The target was the flagellar protein FlgN from Cellvibrio.

Target sequence: MTGSGHISRAQQLVQVAARDIEQDCTDYQCLQGLMQSLYEQLLLRNCEQIELLNQQILVLIDFISTRATRRRKILAAFAIPAAAGNQGIINLLCTLPDSAQLLARWSQLEGFVSETKALNERNGKLLAMHNEIIQQILGGQQAEQVYSPQYY

Starting binder: LKLKDDDDFDSFEDILNPPPPNILKKFKKQHKKQIKKLKKKLKENGGDDDDDDLLIILLVEFLREFLPFIF

Folding the sequences together gives this model.
């Protein structure tokens, strides 16, 4: 019957969101390290290390993406619209006993994500010209490759 | 904050165990296809292991599009 000393479904979902934030902090910090290592290996053109780093990065992205989907579903279950953004997760975390600590971790996570985006953009800028060459090769246009003034 | 009343046990489990992101799976498949195509074209032009730089560039560019967005 109702003799459950267990936490409610609502409490379980909020605790999962809090646990996911902690795991995301760990994984985004690891991702930052991998992205920095990738930049260094790109400069060295160490193809084997680049391939290994890329595989590790893809694994982390899988886990992070799954938790991001779960976070959106948890917010939706509490009728919090996606448009609420940070305020939505802040409101949710405020219902927990350790809300101040959790909110600090969320703020840290936002910083880790921003730093990871910047590292990824730096890697992308390093490779931008060569990506255009790759797309030309994949597009099958190869006769008389003259430097084109239109780009880009 | 209140949990929506219409969520049942099955909806609860769907929240906890979401399916893998389809877009990332589709991206990985397309990416491997492009690498294979690029390797083939580079070998037709006399390319070899030195062309691995171009393959690596393609690998890195695809990562840029799929970093998760935070809330």
């Amino acid at each position: 019957m109702t003799g459950s000393g267990h936490i409610s479904r609502a409490q379980q979902l909020v605790q999962v969101a809090a646990r996911d934030i902690e795991q995301d902090c760990t994984d985004y910090q690891c991702l930052q390290g991998l992205m920095q290592s990738l930049y260094e290996q790109l400069l060295l053109r160490n193809c084997e290390q680049i391939e290994l780093l890329n595989q590790q990065i893809l694994v982390l992205i899988d886990f992070i993406s799954t938790r991001a989907t779960r976070r959106r579903k948890i917010l939706a279950a509490f009728a919090i619209p996606a448009a609420a953004g940070n305020q939505g997760i802040i409101n949710l975390l405020c219902t927990l006993p350790d809300s101040a600590q959790l909110l600090a971790r969320w703020s840290q996570l936002e910083g880790f994500v921003s730093e990871t985006k910047a590292l990824n953009e730096r890697n992308g800028k390093l490779l931008a010209m060569h990506n255009e060459i790759i797309q030309q090769i994949l597009g099958g246009q190869q006769a008389e490759q003259v430097y084109s003034p239109q780009y880009y | 904050l209140k949990l929506k009343d219409d969520d049942d046990f099955d909806s609860f489990e769907d929240i906890l165990n979401p399916p893998p992101p389809n877009i990332l799976k589709k991206f990985k498949k397309q990416h491997k296809k492009q690498i294979k195509k690029l390797k083939k074209k580079l070998k037709e032009n006399g390319g070899d292991d030195d062309d691995d730089d171009l393959l690596i560039i393609l690998l890195v560019e695809f990562l840029r599009e799929f970093l998760p967005f935070i809330f």

All structures and effects on binding described here were computed rather than measured.

## Candidate 1: Phe9Asp

Phe9Asp left predicted binding about level with the starting design. The binder's Phe9, in its first helix, had no lasting contact with FlgN, whereas aspartate formed a salt bridge with target Arg9. Exposed charge pairs often gain little because water already solvates both partners well, which may have applied here. The starting design was kept.

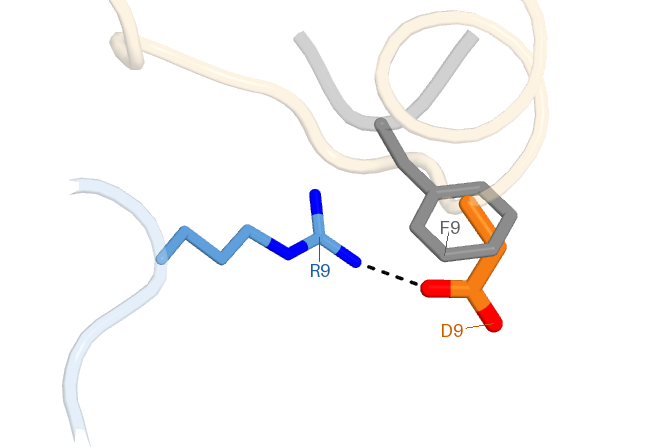
Phe9Asp beside target Arg9, with the old side chain in gray, the new one in orange and the target in blue. The close-ups each come from a single predicted structure, whose polar contacts are dashed; the description keeps to bonds found in a majority of the models.

## Candidate 2: Pro18Arg + Gln34His

Pro18Arg + Gln34His was predicted to bind worse and was dropped. In a binder loop, Pro18 had rested against target Thr66, Thr69, Arg70 and Lys73, while binder Gln34 had no regular partner. The candidate could not be placed reliably on FlgN. Exchanging a rigid ring for a flexible positive side chain beside basic residues plausibly hurt, but neither replacement was tested alone.

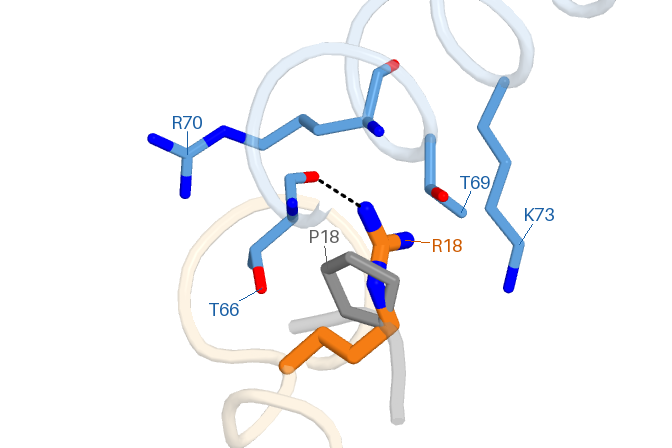
Pro18Arg with target Thr66, Thr69, Arg70 and Lys73.

## Candidate 3: His31Thr + Val60Ala

His31Thr + Val60Ala gave a predicted gain and became the best design so far. In the binder's third helix, Val60 had touched target Leu38 and Leu127; the smaller alanine reached only Leu127. Binder position 31, in the second helix, had no stable contact before or after. Elsewhere, binder Leu42 met target Ile137, while binder Leu67 lost target Met35. The helices may have settled differently, but the contacts did not clearly explain the gain.

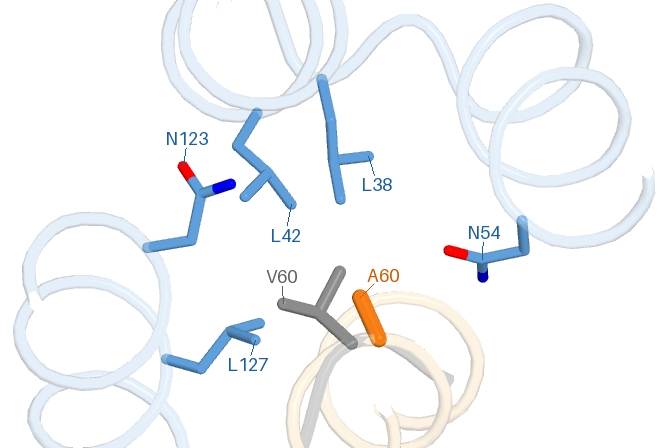
Val60Ala among target Leu38, Leu42, Asn54, Asn123 and Leu127.

## Candidate 4: Asp6Glu + Asp50Ile + Ile56Val + Leu59Lys

Asp6Glu + Asp50Ile + Ile56Val + Leu59Lys was superior by the score, and all four replacements were carried forward. In the binder's third helix, Ile56 had contacted target Cys47, whereas valine also reached Ile50 and Glu51. Binder Lys59, like the leucine before it, only grazed target Asn54. In the binder's loops, Glu6 now brushed target Arg9, and position 50 remained unengaged.

The whole binder shifted, bringing its Phe27 and Thr31 to target Tyr147 and its Lys37 to target Glu144. A closer fit of valine may have helped, though no single replacement could be credited.

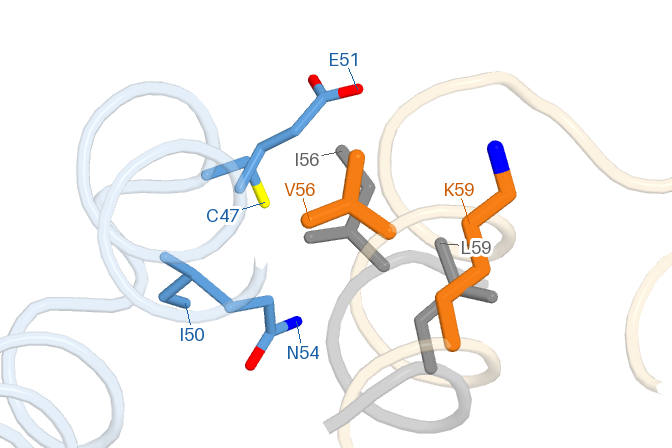
Ile56Val + Leu59Lys near target Cys47, Ile50, Glu51 and Asn54.

## Candidate 5: Ile15Trp + Ile70Met

Ile15Trp + Ile70Met was predicted to destabilize the complex and was set aside. At binder position 15, tryptophan retained isoleucine's contacts with target Leu13, Lys73 and Ile74, adding Ala77 and a backbone hydrogen bond to Lys73. Binder position 70 traded packing against target Ile61 and Tyr152 for glancing contact with Tyr28 and Ser65. Among other changes, binder Lys4 lost its hydrogen bond to target Ala76. The bulky ring may have disturbed its neighbours, or the looser tail may have outweighed the additions.

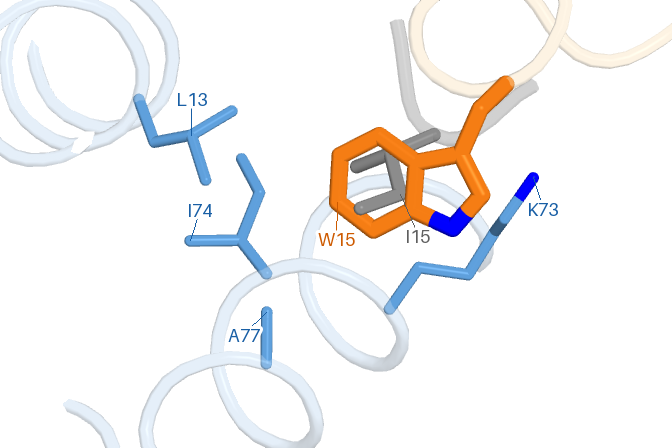
Ile15Trp with target Leu13, Lys73, Ile74 and Ala77.

## Candidate 6: Gly47Lys + Phe71Ile

With Gly47Lys + Phe71Ile, the design was predicted to bind better, and both replacements were kept. Binder loop position 47 made no persistent contact in either form. The binder's last residue, Phe71, had lain against target Tyr28, Leu31, Ile61, Thr116 and Lys117. Isoleucine kept Tyr28 but moved to the target's hydrophobic Trp106, Leu109 and Val113, while binder Phe69 took up target Thr116, Lys117 and Asn120.

This rearranged tail probably outweighed the loss of the contacts with target Tyr147 and Glu144, although a contribution from binder Lys47 could not be excluded.

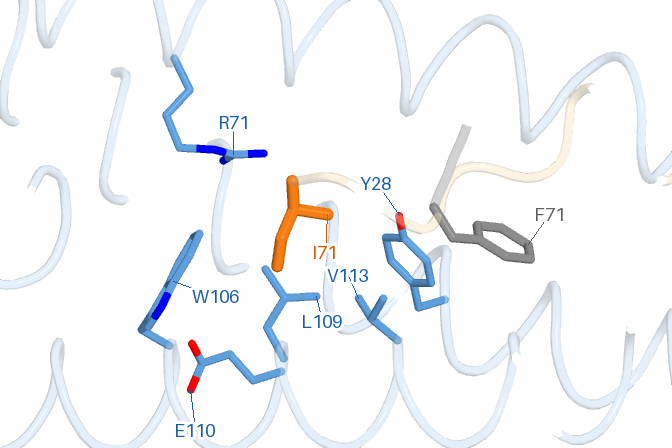
Phe71Ile near target Tyr28, Trp106, Leu109 and Val113, with the old binder laid onto the new pose.

## Candidate 7: Leu1Lys + Glu6Arg + Leu63Phe + Ile71Leu

Leu1Lys + Glu6Arg + Leu63Phe + Ile71Leu brought a predicted loss and was discarded. Binder position 1 lost target Thr95, and position 6 lost its faint contact with target Arg9, perhaps through repulsion between arginines. Binder Phe63 kept leucine's target partners, Asn54, Ile57 and Leu58, while binder Leu71 exchanged target Tyr28 for Glu110. Any of these changes could have contributed.

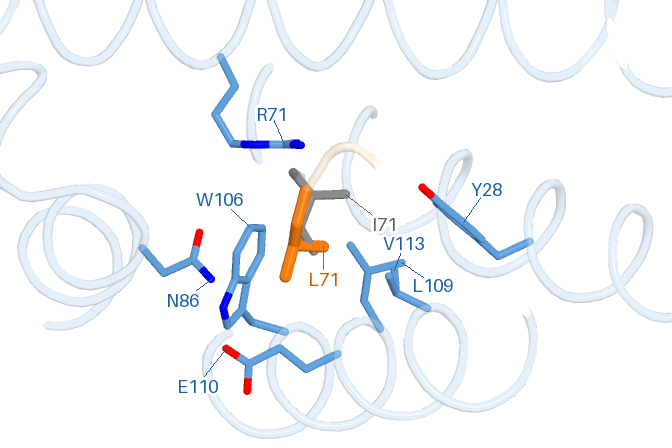
Ile71Leu among target Tyr28, Trp106, Leu109, Glu110 and Val113.

## Candidate 8: Val56Asn

Val56Asn alone was inferior by the score, so valine stayed. Binder Val56 had fitted against target Cys47, Ile50 and Glu51, but asparagine retained only Cys47. The two side chains are similar in size, suggesting that polarity or shape mattered: an amide is costly to remove from water unless it finds hydrogen bonds in return.

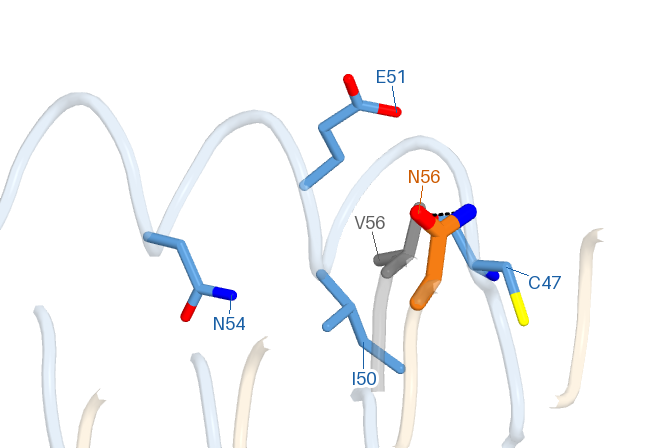
Val56Asn beside target Cys47, Ile50, Glu51 and Asn54.

## Candidate 9: Pro18Val + Leu63Phe

Pro18Val + Leu63Phe was predicted to bind worse than the best design so far. Binder Val18 preserved proline's contacts with target Thr69, Arg70 and Lys73 and added Thr66, while binder Phe63 again had the same partners as leucine. Other contacts came and went, with binder Lys4 losing its packing against target Ala77 and Ala79. The contacts offered no clear explanation; lost loop rigidity or crowding by the aromatic ring were possibilities.

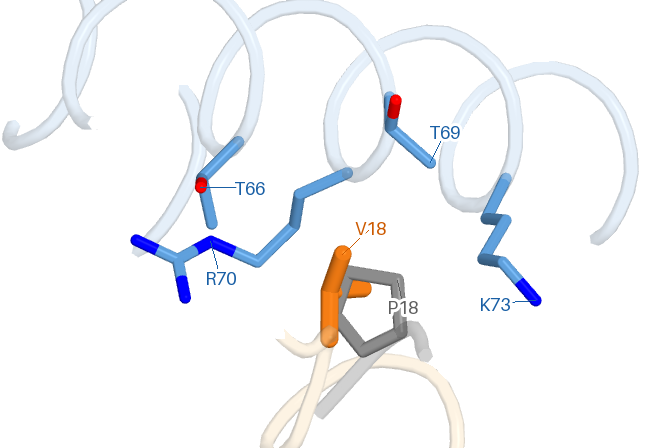
Pro18Val with target Thr66, Thr69, Arg70 and Lys73.

## Candidate 10: Leu16Val

Leu16Val was predicted to stabilize the complex and joined the best design so far. In the binder's first helix, leucine had touched target Leu13 and Val16 and made a backbone hydrogen bond to target Arg70. Valine gave up Leu13 and kept the rest. The gain belonged to this replacement alone, yet no new contact accounted for it. Perhaps the shorter side chain fitted with less strain.

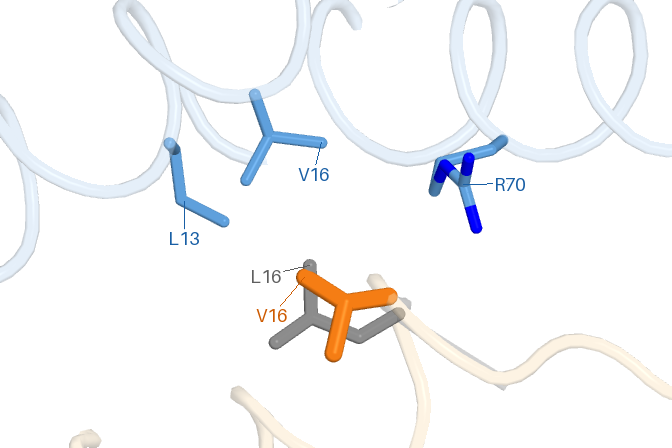
The binder's Leu16Val beside target Leu13, Val16 and Arg70.

## Candidate 11: Ile23Leu + Leu63Asn

Ile23Leu + Leu63Asn produced a predicted loss and was not kept. In the binder's second helix, Ile23 had nestled against target Ile61, Asp62 and Ser65; leucine retained only the backbone hydrogen bond to Asp62. Binder Asn63 held target Leu58 but lost Asn54 and Ile57. Binder Lys59 also lost a salt bridge to target Glu51, and binder Arg64 its hydrogen bonds to target Asn120. New contacts in the tail apparently could not make up for poorer packing by both helices.

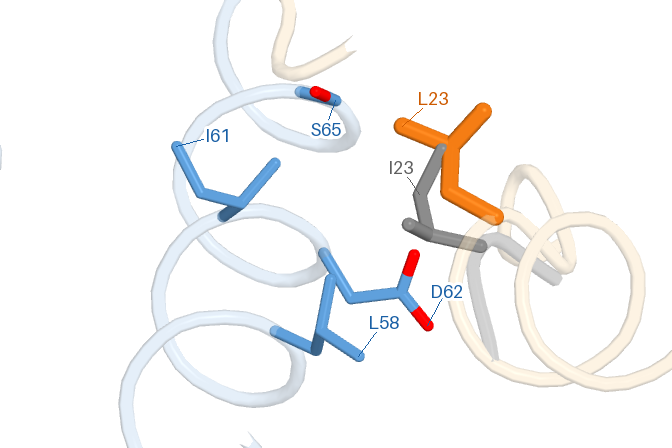
Ile23Leu near target Leu58, Ile61, Asp62 and Ser65.

## Candidate 12: Ile71Met

Ile71Met, by itself, was predicted to bind worse, and isoleucine remained. Binder Ile71 had sat among target Tyr28, Trp106, Leu109 and Val113, with a backbone hydrogen bond to target Arg71. Methionine left that site and only skimmed target Gly85 and Lys117, while binder Phe69 lost target Thr116 and Asn120. Both side chains are hydrophobic, so isoleucine's compact, branched shape probably helped anchor the tail.

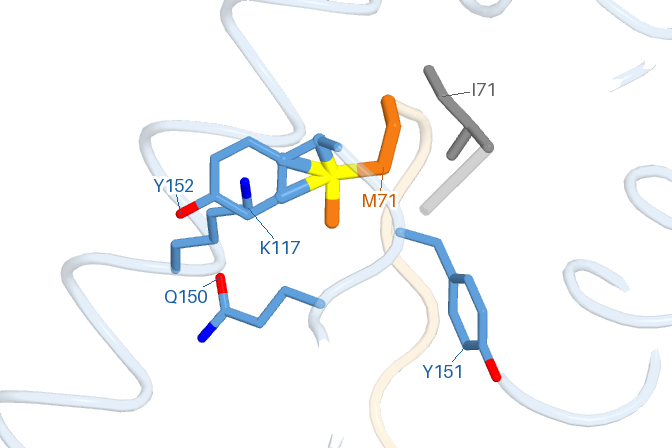
Ile71Met with target Lys117, Gln150, Tyr151 and Tyr152, the old binder laid onto the new pose.

## Candidate 13: Asp10Glu + Lys59Tyr

Asp10Glu + Lys59Tyr caused a large predicted loss and was rejected. Binder position 10 had no consistent partner either way. Binder Lys59 had formed a salt bridge with target Glu51, whereas tyrosine merely brushed Glu51 and Asn54. Packing also fell away at binder Ile23, Leu42 and Val56, although binder Asp53 gained a salt bridge with target Arg45. Losing lysine's charge pair was the likelier cause, but it was not isolated.

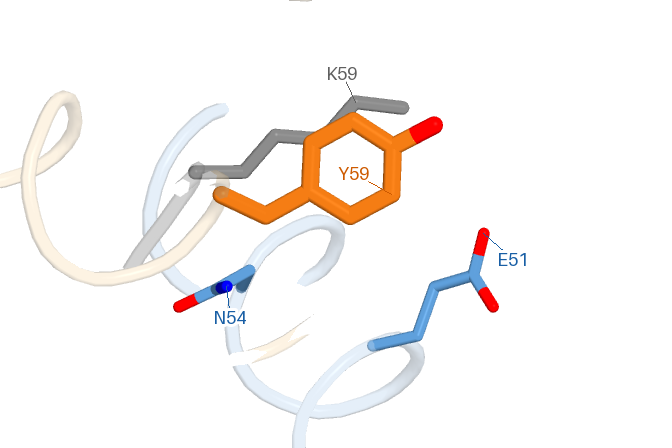
Lys59Tyr beside target Glu51 and Asn54.

## Candidate 14: Ser11Pro + Leu24Lys

Ser11Pro + Leu24Lys was essentially neutral by the score, leaving the best design so far unchanged. Binder position 11 did not engage FlgN in either form, and lysine at position 24 gave up only leucine's marginal contact with target Leu58 and Asp62. Both positions probably tolerated change because they contributed little to the interface.

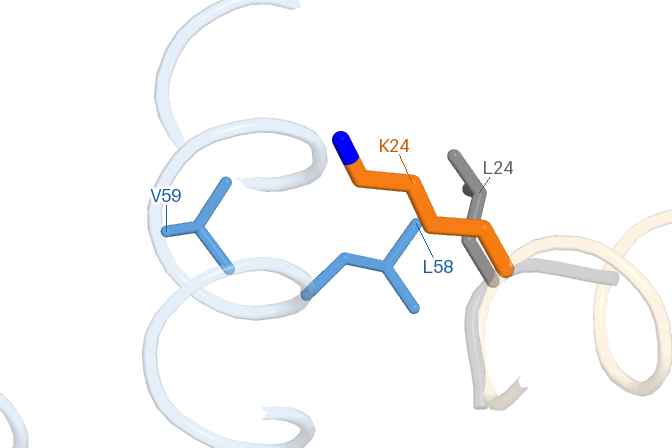
Leu24Lys near target Leu58 and Val59.

## Candidate 15: Phe12Glu + Phe27Leu + Arg64Ala + Ile71Tyr

Phe12Glu + Phe27Leu + Arg64Ala + Ile71Tyr was predicted to destabilize the complex severely. Close packing faded to light contact between binder position 12 and target Arg9, Gln12 and Leu13, and between binder position 27 and target Leu58. Binder Ala64 kept a backbone hydrogen bond to target Asn120 but lost arginine's packing against Asn120, Gly124 and Leu127. Binder Tyr71, perhaps too bulky, made only glancing contacts. With so many sites weakened together, their shares of the loss were unknown.

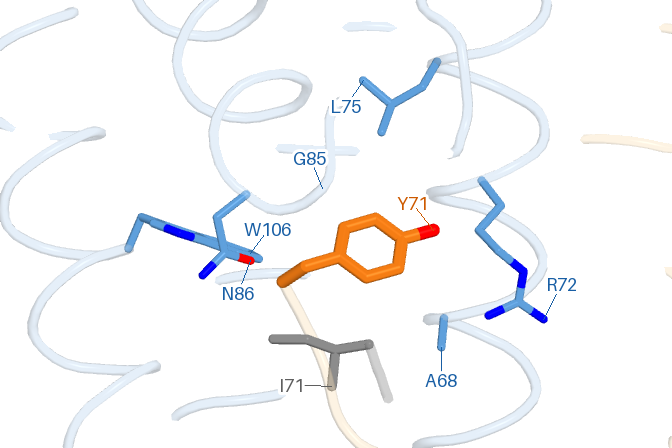
Ile71Tyr near target Ala68, Asn86 and Trp106, with the old binder laid onto the new pose.

## Candidate 16: Leu54Pro + Glu61Asp + Leu63Phe + Ile71Glu

Leu54Pro + Glu61Asp + Leu63Phe + Ile71Glu was far inferior by the score and yielded no trustworthy model of the complex. Beforehand, binder Leu54 had contacted target Ile133, and binder Glu61 had grazed target Leu127 and Asn131. Proline and aspartate may have weakened the third helix, which also carried position 63, while glutamate put a charged side chain where binder Ile71 had occupied a hydrophobic site.

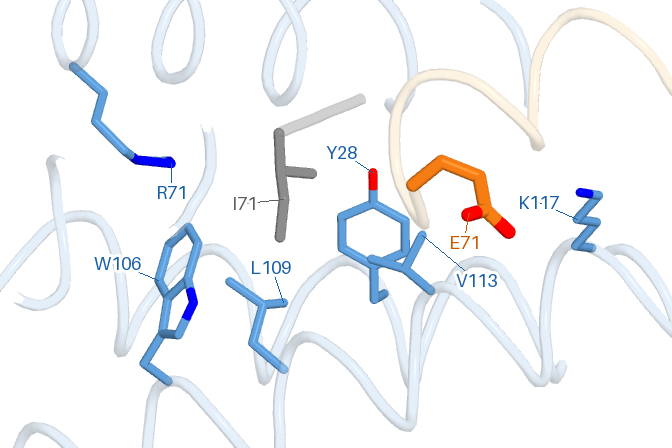
Ile71Glu among target Tyr28, Trp106, Leu109 and Val113, with the candidate laid onto the earlier design's pose.

## The final design and what FlgN wants

Candidate 10 was the best overall and was predicted to bind far better than the start. It carried Asp6Glu + Leu16Val + His31Thr + Gly47Lys + Asp50Ile + Ile56Val + Leu59Lys + Val60Ala + Phe71Ile.

Final binder: LKLKDEDDFDSFEDIVNPPPPNILKKFKKQTKKQIKKLKKKLKENGKDDIDDDLLVILKAEFLREFLPFII

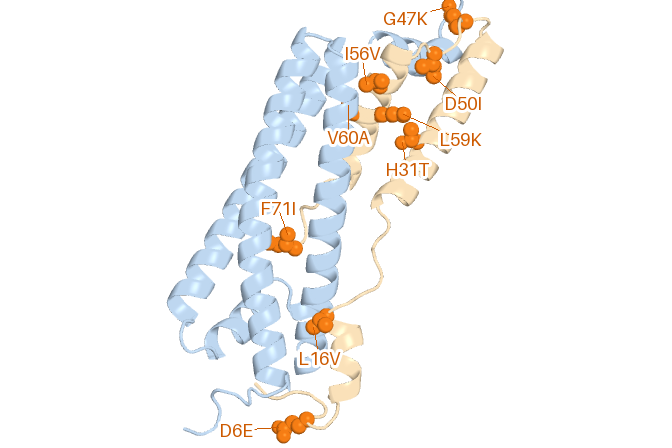
The final complex, with the target pale blue, the binder pale orange and side chains that differ from the start as orange spheres.

The predictions favored compact, branched hydrophobic side chains at three binder positions, each supported by a single replacement: valine at 16 against target Val16, valine at 56 against target Cys47, Ile50 and Glu51, and isoleucine at 71 among target Tyr28, Trp106, Leu109 and Val113.

Combined replacements gave less direct support for keeping the binder's aromatic Phe12 by target Leu13, its rigid Pro18 by target Arg70, its Ile23 by target Ile61, its small Ala60 by target Leu127 and its Leu63 by target Ile57 and Leu58. Alongside this packing, the predictions favored long, positive side chains at binder Lys59 and Arg64, facing target Glu51 and Asn120 respectively.

The clearest things to avoid were asparagine at binder position 56 and methionine at 71. Candidates with leucine, tyrosine or glutamate at 71, phenylalanine or asparagine at 63, or tryptophan at 15 also brought predicted losses, though always alongside other replacements. Overall, the predictions favored a close fit of shape over added bulk or extra contacts.